Editing a minibinder against a DUF1254 protein

The surface covered by this 81-residue minibinder lay on a DUF1254 domain-containing protein from Rhodobacterales. It combined a proline-rich stretch near the end of the target chain with neighbouring strands and loops bearing charged side chains. All structures and binding outcomes here were computed, and none was measured.

Target sequence: MRLAFVPLLICLTTPALGQTPREALFPSDVACYLRYYNKEHMAKHPNQRVQEIQVGPDYDQWGDDVLALRIRVSLVNNFDNYFAVAYCDPAGAGLACAMEGDAGSFQLTTARDGAIKIDLGPDGMSFEGESGYMTIEGSKGDDRSFVMPPVPADSCP

Starting binder: MSNYSEEDVERAREAYREAREWAKSIGGPEGGLGFLNAEFDEDEFAEHWLEKYEETGSDSEAMANVMRIAQSDFWDRLEAQ

The two are predicted to dock like this:
Amino acid sequence: MRLAFVPLLICLTTPALGQTPREALFPSDVACYLRYYNKEHMAKHPNQRVQEIQVGPDYDQWGDDVLALRIRVSLVNNFDNYFAVAYCDPAGAGLACAMEGDAGSFQLTTARDGAIKIDLGPDGMSFEGESGYMTIEGSKGDDRSFVMPPVPADSCP
Amino acid sequence: MSNYSEEDVERAREAYREAREWAKSIGGPEGGLGFLNAEFDEDEFAEHWLEKYEETGSDSEAMANVMRIAQSDFWDRLEAQ
Repeated sequence: MRLAFVPLLICLTTPALGQTPREALFPSDVACYLRYYNKEHMAKHPNQRVQEIQVGPDYDQWGDDVLALRIRVSLVNNFDNYFAVAYCDPAGAGLACAMEGDAGSFQLTTARDGAIKIDLGPDGMSFEGESGYMTIEGSKGDDRSFVMPPVPADSCP
Repeated sequence: MSNYSEEDVERAREAYREAREWAKSIGGPEGGLGFLNAEFDEDEFAEHWLEKYEETGSDSEAMANVMRIAQSDFWDRLEAQ
């Protein structure tokens, strides 16, 4: 008795491809990431200007089809807050983000322990604050990447 | 604690409980959020939270202050490995 050759096409589905980079980086319970650098860190890194960086959904625009982020930065020895908005699209396992108004770009990827990593594009990132326009550089200095742990949503403005 | 009203102290204790529940919900015991469980008891949390709350009147800034302090040593240790 011969069963006809029936190629059993096992596993032509790709079940592991269902998670989006958006879901990986912004699971439903995580709405805010914040990295603060203390005085000891800043003293060891004289070419770093960013003392704090915060990223979360821009809730005025955040929706099923719109991946908008609000970014806040503060600089060493400066009490001003600097703000920007970015729009992100999937790029590999992470997100490629463009700053509103052609103000630069960055990449988001997962990091250890529920954190995210921001890597600045070569044109850096530009922000608006009370004291005017401010740019952090992506091609030199120590403001080119940040590892940011999650924080409770009520920690974000 | 002699500098703070009973109402403000209770707000800080509620904030502590909320932060602990949040950390359990997203990080698990050994994740990057374990720093809350390892570095703060309730009284230390409340002290840092209340200091910023008195200065700003903002629950959001009070929580952010605690998060800044809690993460400073923890993430530096992890990145050094």

Each step edited the current lead, initially the starting binder, and was compared with it. Only improvements were carried forward.

Carrying M63A and E79Q, both in helix 4, the binder was predicted to bind more weakly. Met63 had rested against the target's Pro152 and Ser155, and Glu79 had formed a salt bridge with the target's Arg35. Neither the short alanine nor the uncharged glutamine held a contact.

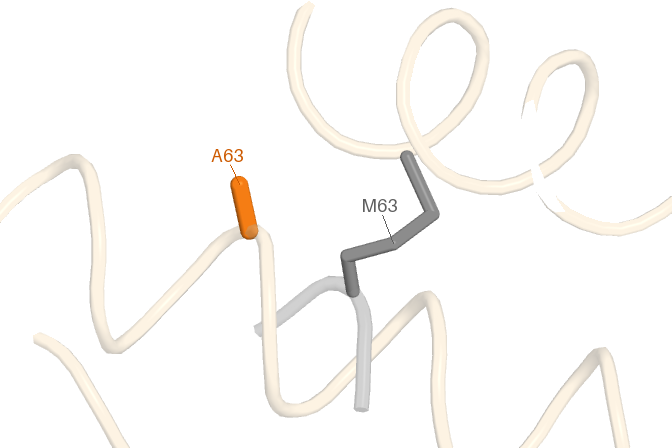
M63A with the old binder overlaid and no target residue near enough to draw; close-ups show old side chains gray, new ones orange and target residues blue. In every panel, a dashed line is a polar contact in that particular model; a bond that most other predictions lack is treated as absent in the text.

The loop edit E30S left predicted affinity about level. Glu30 had only grazed the target's Asp113, whereas the smaller, neutral serine sat against it and hydrogen-bonded to its backbone. The new bond brought no clear benefit here.

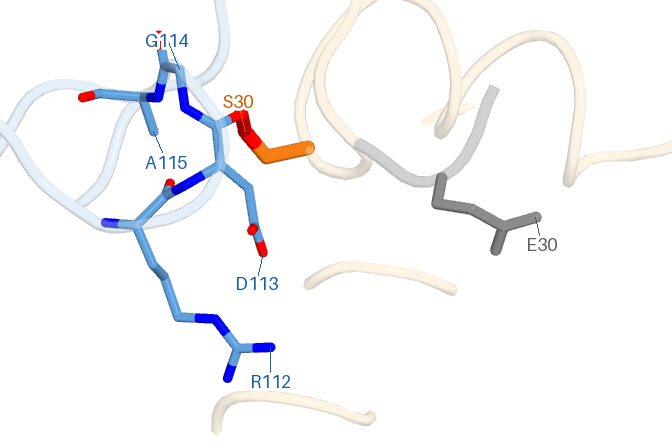
E30S near the target's Asp113, with the old binder overlaid.

W22F in helix 1, together with E79L, made for an essentially unchanged binder in the model. Phenylalanine covered the target's Pro150, Val151 and Pro152 as tryptophan had, while leucine gave up the bridge to the target's Arg35. That bridge seemed dispensable, pointing to Met63 as the likelier cause of the first step's loss.

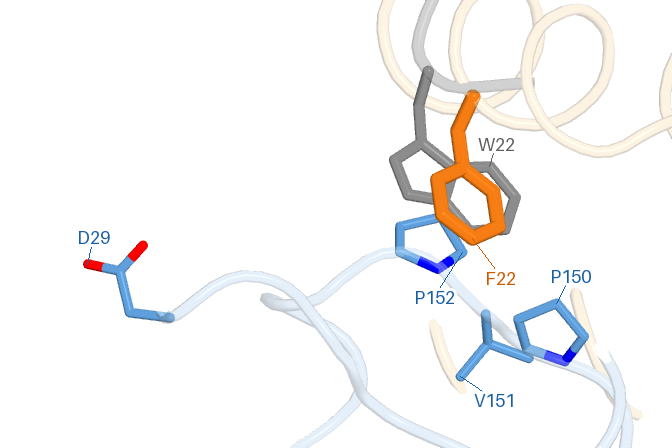
W22F beside the target's Pro150, Val151 and Pro152.

For W75Y in helix 4, the computation gave tighter binding, and this became the current lead. Trp75 had touched the target's Ala115, Val147 and Pro149. Tyrosine kept the proline and leaned on the target's Arg35, perhaps because the smaller ring fitted better along the arginine. The binder's Glu79 lost its bridge to that arginine, while its Asp76 gained a hydrogen bond to the target's Asn38.

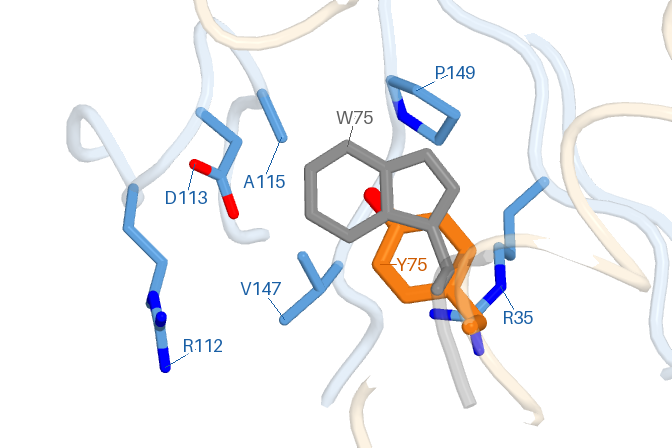
W75Y among the target's Arg35, Ala115, Val147 and Pro149.

With E61D, R68Y, F74H and E79M in helix 4, the binder was expected to be far weaker. No reliable complex emerged, so the new contacts were unknown. Arg68 had lain against the target's Tyr36 and paired with its Glu52, while the other edited residues had been peripheral. Losing that charge was a plausible cause, though unproven.

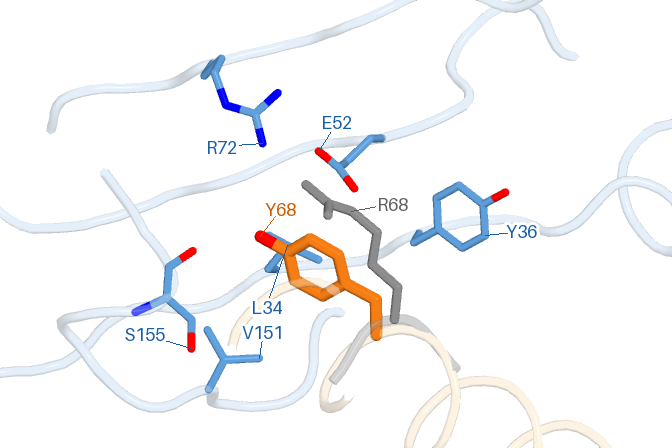
R68Y laid onto the earlier pose, near the target's Tyr36, Glu52 and Arg72.

The variant with W22L and F74K showed a large predicted loss of affinity. Again the model could not place the binder confidently. Trp22 had covered the target's Pro150 through Pro152, and leucine lacks the flat aromatic face that suits prolines. However, Phe74 had only skimmed the target's Asp113, and a charge there might have disturbed the binder's own fold.

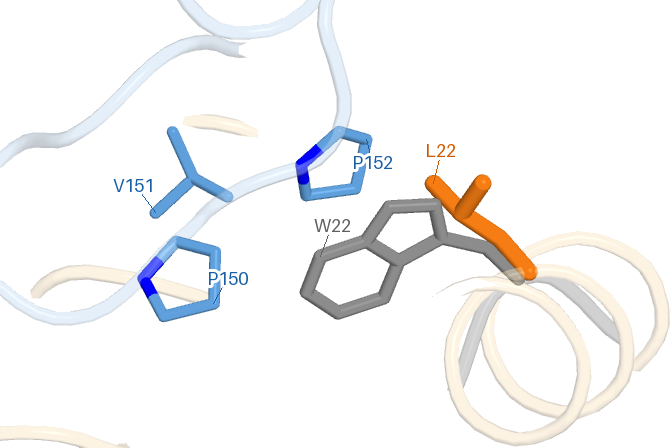
W22L laid onto the earlier pose, beside the target's Pro150, Val151 and Pro152.

R68Q with Y75F made for a much worse binder in the prediction, with no dependable pose. Glutamine removed the charge that had paired with the target's Glu52, and phenylalanine removed the hydroxyl from the ring beside the target's Arg35 and Pro149. Suspicion fell on Arg68 again, but it had not been changed alone.

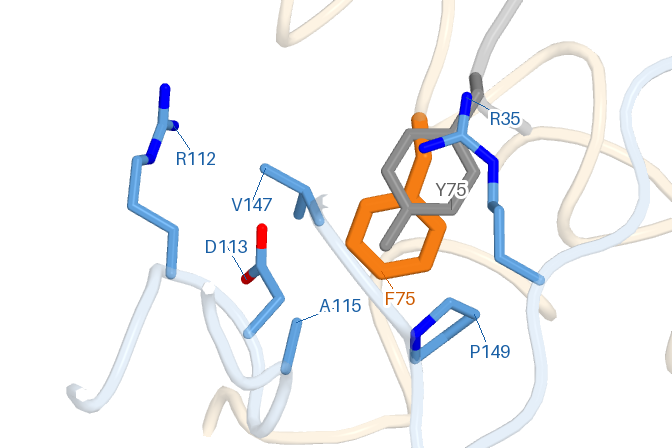
Y75F near the target's Arg35 and Pro149.

Computed binding was far tighter with G32F in helix 2 and D76K in helix 4, and the pair entered the current lead. Gly32 had hovered by the target's Asp113 and Gly114, whereas phenylalanine laid a ring on the target's Pro149, plausibly burying more nonpolar surface. Lys76 dropped the bond to the target's Asn38 and found no steady partner. The binder's Trp22 and Ile26 also reached the target's Asp29, while its Tyr75 left the proline.

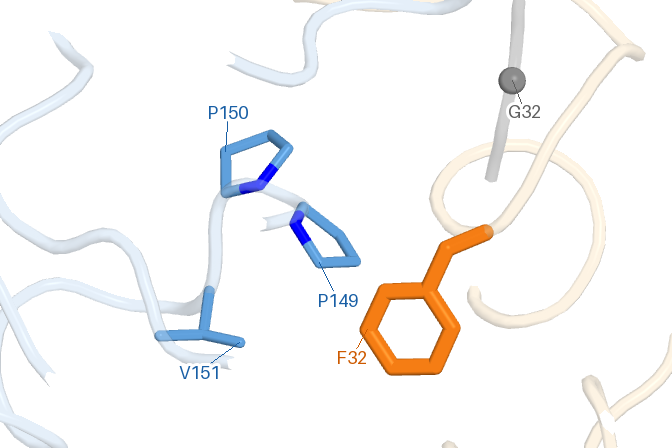
G32F beside the target's Pro149, Pro150 and Val151, with the old binder overlaid.

Carrying V66A in helix 4, the binder was predicted to be much the same. Neither valine nor alanine held on to the target, so trimming this side chain removed no contact.

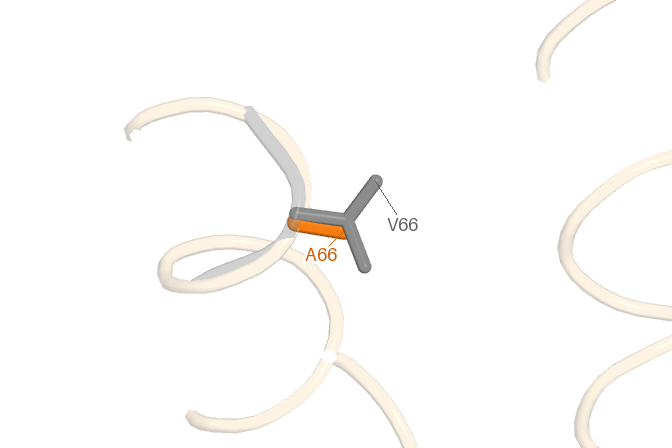
V66A, with no target residue close enough to draw.

Combining I26D, E30D, S60L and Y75D brought a steep fall in predicted affinity. Asp26 lost isoleucine's contact with the target's Asp29, possibly through charge repulsion, and Asp30 touched nothing steadily. Leu60 in helix 4 spread over the target's Asp154 through Pro157 but gave up serine's hydrogen bond to the Asp154 backbone. Asp75 traded ring packing for a salt bridge with the target's Arg35. The new contacts evidently did not cover the losses.

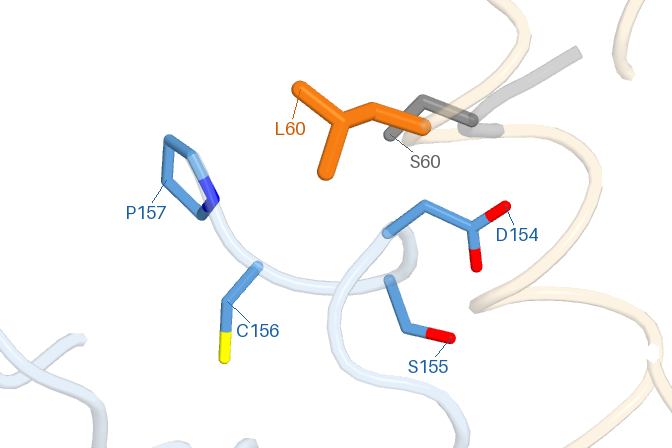
S60L along the target's Asp154, Ser155, Cys156 and Pro157.

E30D with M63L made for a binder of similar modelled strength. Asp30 brought its negative charge close to the target's Asp113, which Glu30 had merely brushed. Leu63 retained methionine's contacts with the target's Pro152 and Asp154 and added its Ser155, suggesting that another sizeable hydrophobic side chain could serve here.

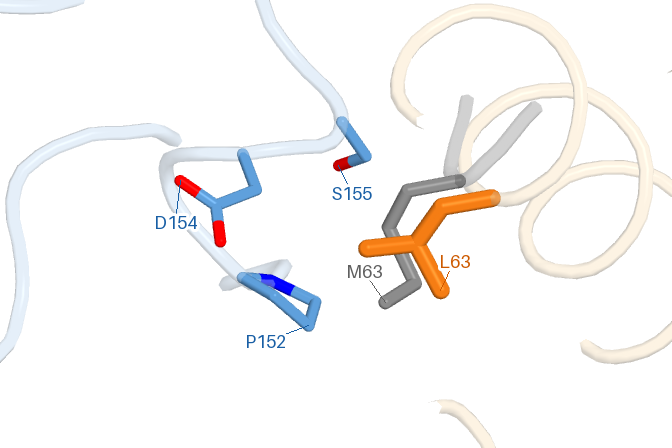
M63L against the target's Pro152, Asp154 and Ser155.

The calculation for E30D with F32G gave far weaker binding. Asp30 had no stable contact, and glycine vacated the target's Pro149, barely reaching its Asp113. The binder's Trp22 and Ile26 also let go of the target's Asp29. Since E30D had just been tolerated, the missing ring was the likely cause.

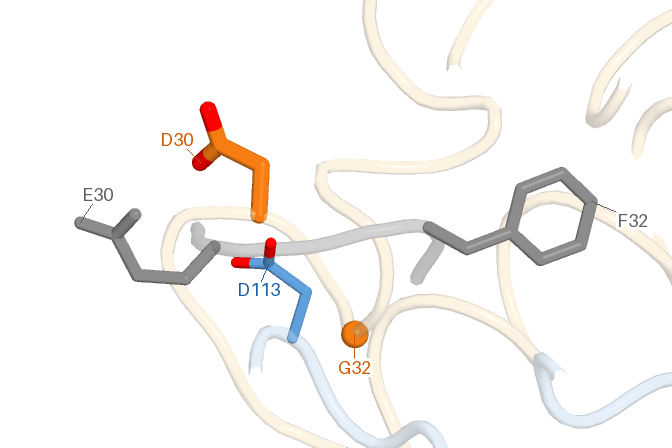
F32G and E30D near the target's Asp113, with the old binder overlaid.

Carrying F32Q and L33D in helix 2, the binder was probably weaker than the current lead. Phe32 and Leu33 had covered the target's Pro149 and Pro150 respectively. Both contacts vanished and the binder shifted, consistent with polar side chains being poor partners for proline rings.

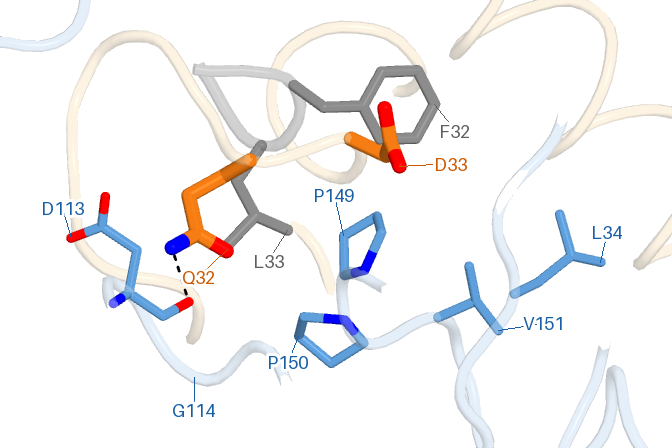
F32Q and L33D near the target's Pro149, Pro150 and Val151.

The F32D and Y75I variant lost heavily in predicted affinity. Aspartate abandoned the target's Pro149, and the binder's Leu33 slipped off the neighbouring proline. Ile75 kept tyrosine's contact with the target's Arg35 and reached Pro149 as well, but apparently could not make up for the two lost rings.

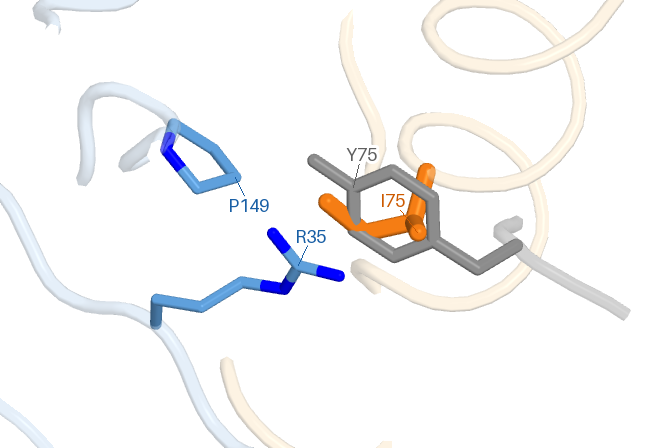
Y75I by the target's Arg35 and Pro149.

Together, E30Q, F32L, L33F and A64W made for a far poorer binder in the model. Gln30 held no contact, while Leu32 and Phe33 stayed on the target's Pro149 and Pro150. In helix 4, Ala64 had touched the target's Ser155; tryptophan reached much further, including the target's Leu34, Val151 and Pro157, and bonded to its Pro152 backbone. The binder's Ser60 and Met63 lost hold of the target's Asp154, so the added bulk may have displaced them.

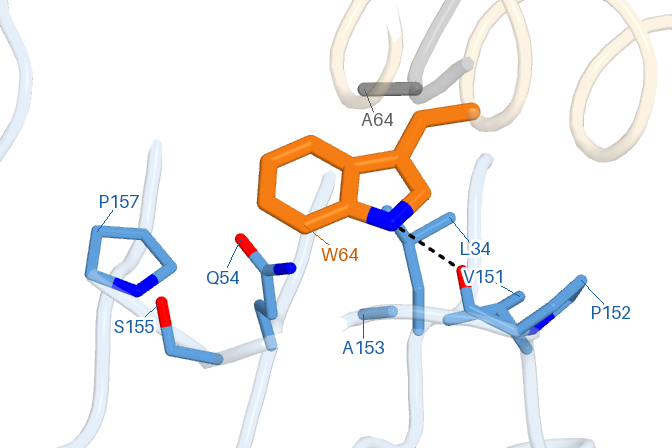
A64W among the target's Leu34, Gln54, Val151 and Pro157.

Computed binding for F32Y with Q71Y was much weaker. Tyr32 left the target's Pro149 for its Asp113 and Pro150. Gln71 in helix 4 had hydrogen-bonded to the target backbone at Leu34 and Tyr36, but tyrosine turned to the target's Pro149 through Val151, and the pose moved. Losing that amide anchor may have mattered, although the hydroxyl on Tyr32 could also have contributed.

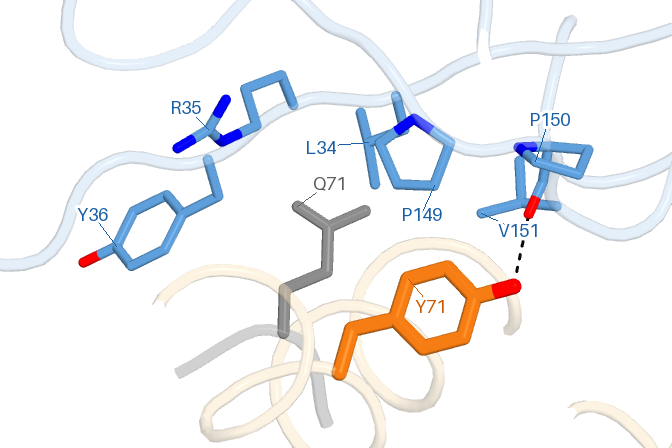
Q71Y near the target's Leu34, Tyr36 and Pro149 through Val151.

Carrying E30S, D59H, Q71N and R77I, the binder was predicted to be stronger, and it became the current lead. Ser30 turned a glancing contact with the target's Asp113 into a hydrogen bond. In helix 4, His59 bonded to the target's Asp154, where aspartate had offered nothing. Asn71 preserved glutamine's backbone bonds and nestled against the target's Arg35 and Tyr36. Position 77 stayed off the interface. Replacing acids near target aspartates plausibly helped, but the gain belonged to the group.

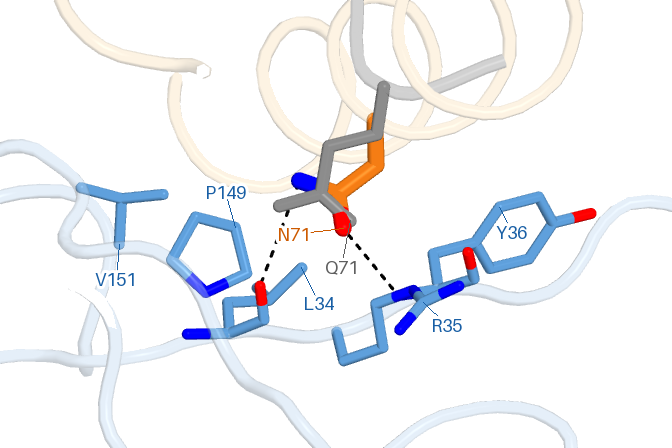
Q71N beside the target's Leu34, Arg35 and Tyr36.

The reversal S30E produced a large drop in predicted affinity. Glutamate lost serine's hydrogen bond to the target's Asp113, perhaps repelled by its charge, and the binder's Phe32, Leu33 and Met63 each lost some packing. Serine had made little difference in the starting binder, so its value appeared to depend on the other edits.

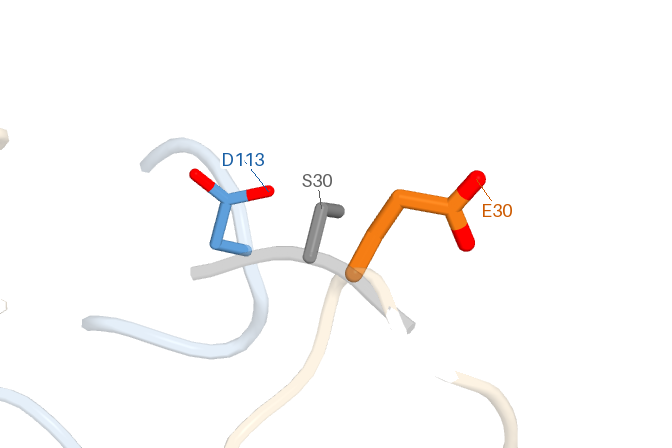
S30E near the target's Asp113.

The best design overall carried E30S, G32F, D59H, Q71N, W75Y, D76K and R77I. Its modelled interface was confident, and it was predicted to bind far better than the start.

Final binder: MSNYSEEDVERAREAYREAREWAKSIGGPSGFLGFLNAEFDEDEFAEHWLEKYEETGSHSEAMANVMRIANSDFYKILEAQ

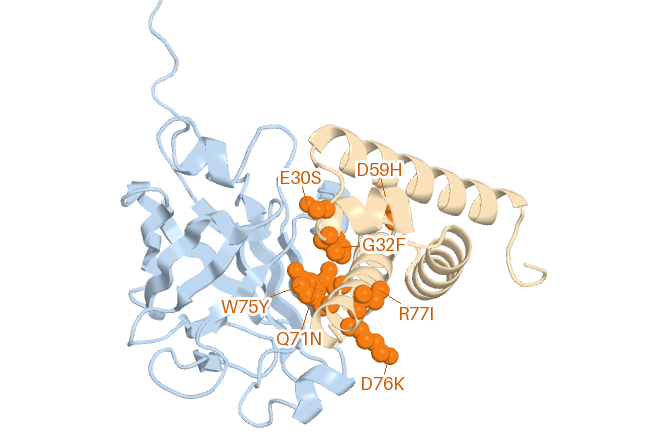
The final complex, with the target pale blue, the binder pale orange and side chains that differ from the start as orange spheres.

The predictions favored a nonpolar cover over the target's Pro149 through Pro152: an aromatic ring at binder position 22, phenylalanine at 32, leucine at 33, methionine or leucine at 63, and the untested Met67. Around it they favored Ser30 facing the target's Asp113, His59 and Ser60 at its Asp154, an amide at binder position 71 for the strand backbone, Tyr75 against the target's Arg35, and Arg68 paired with its Glu52. They disfavored glycine or polar residues at binder position 32, glutamate at 30 in the final setting, and combinations that put bulky rings at 64 or 71 or removed Arg68. Most of these preferences came from grouped edits, so they remained inferences about what the target wanted.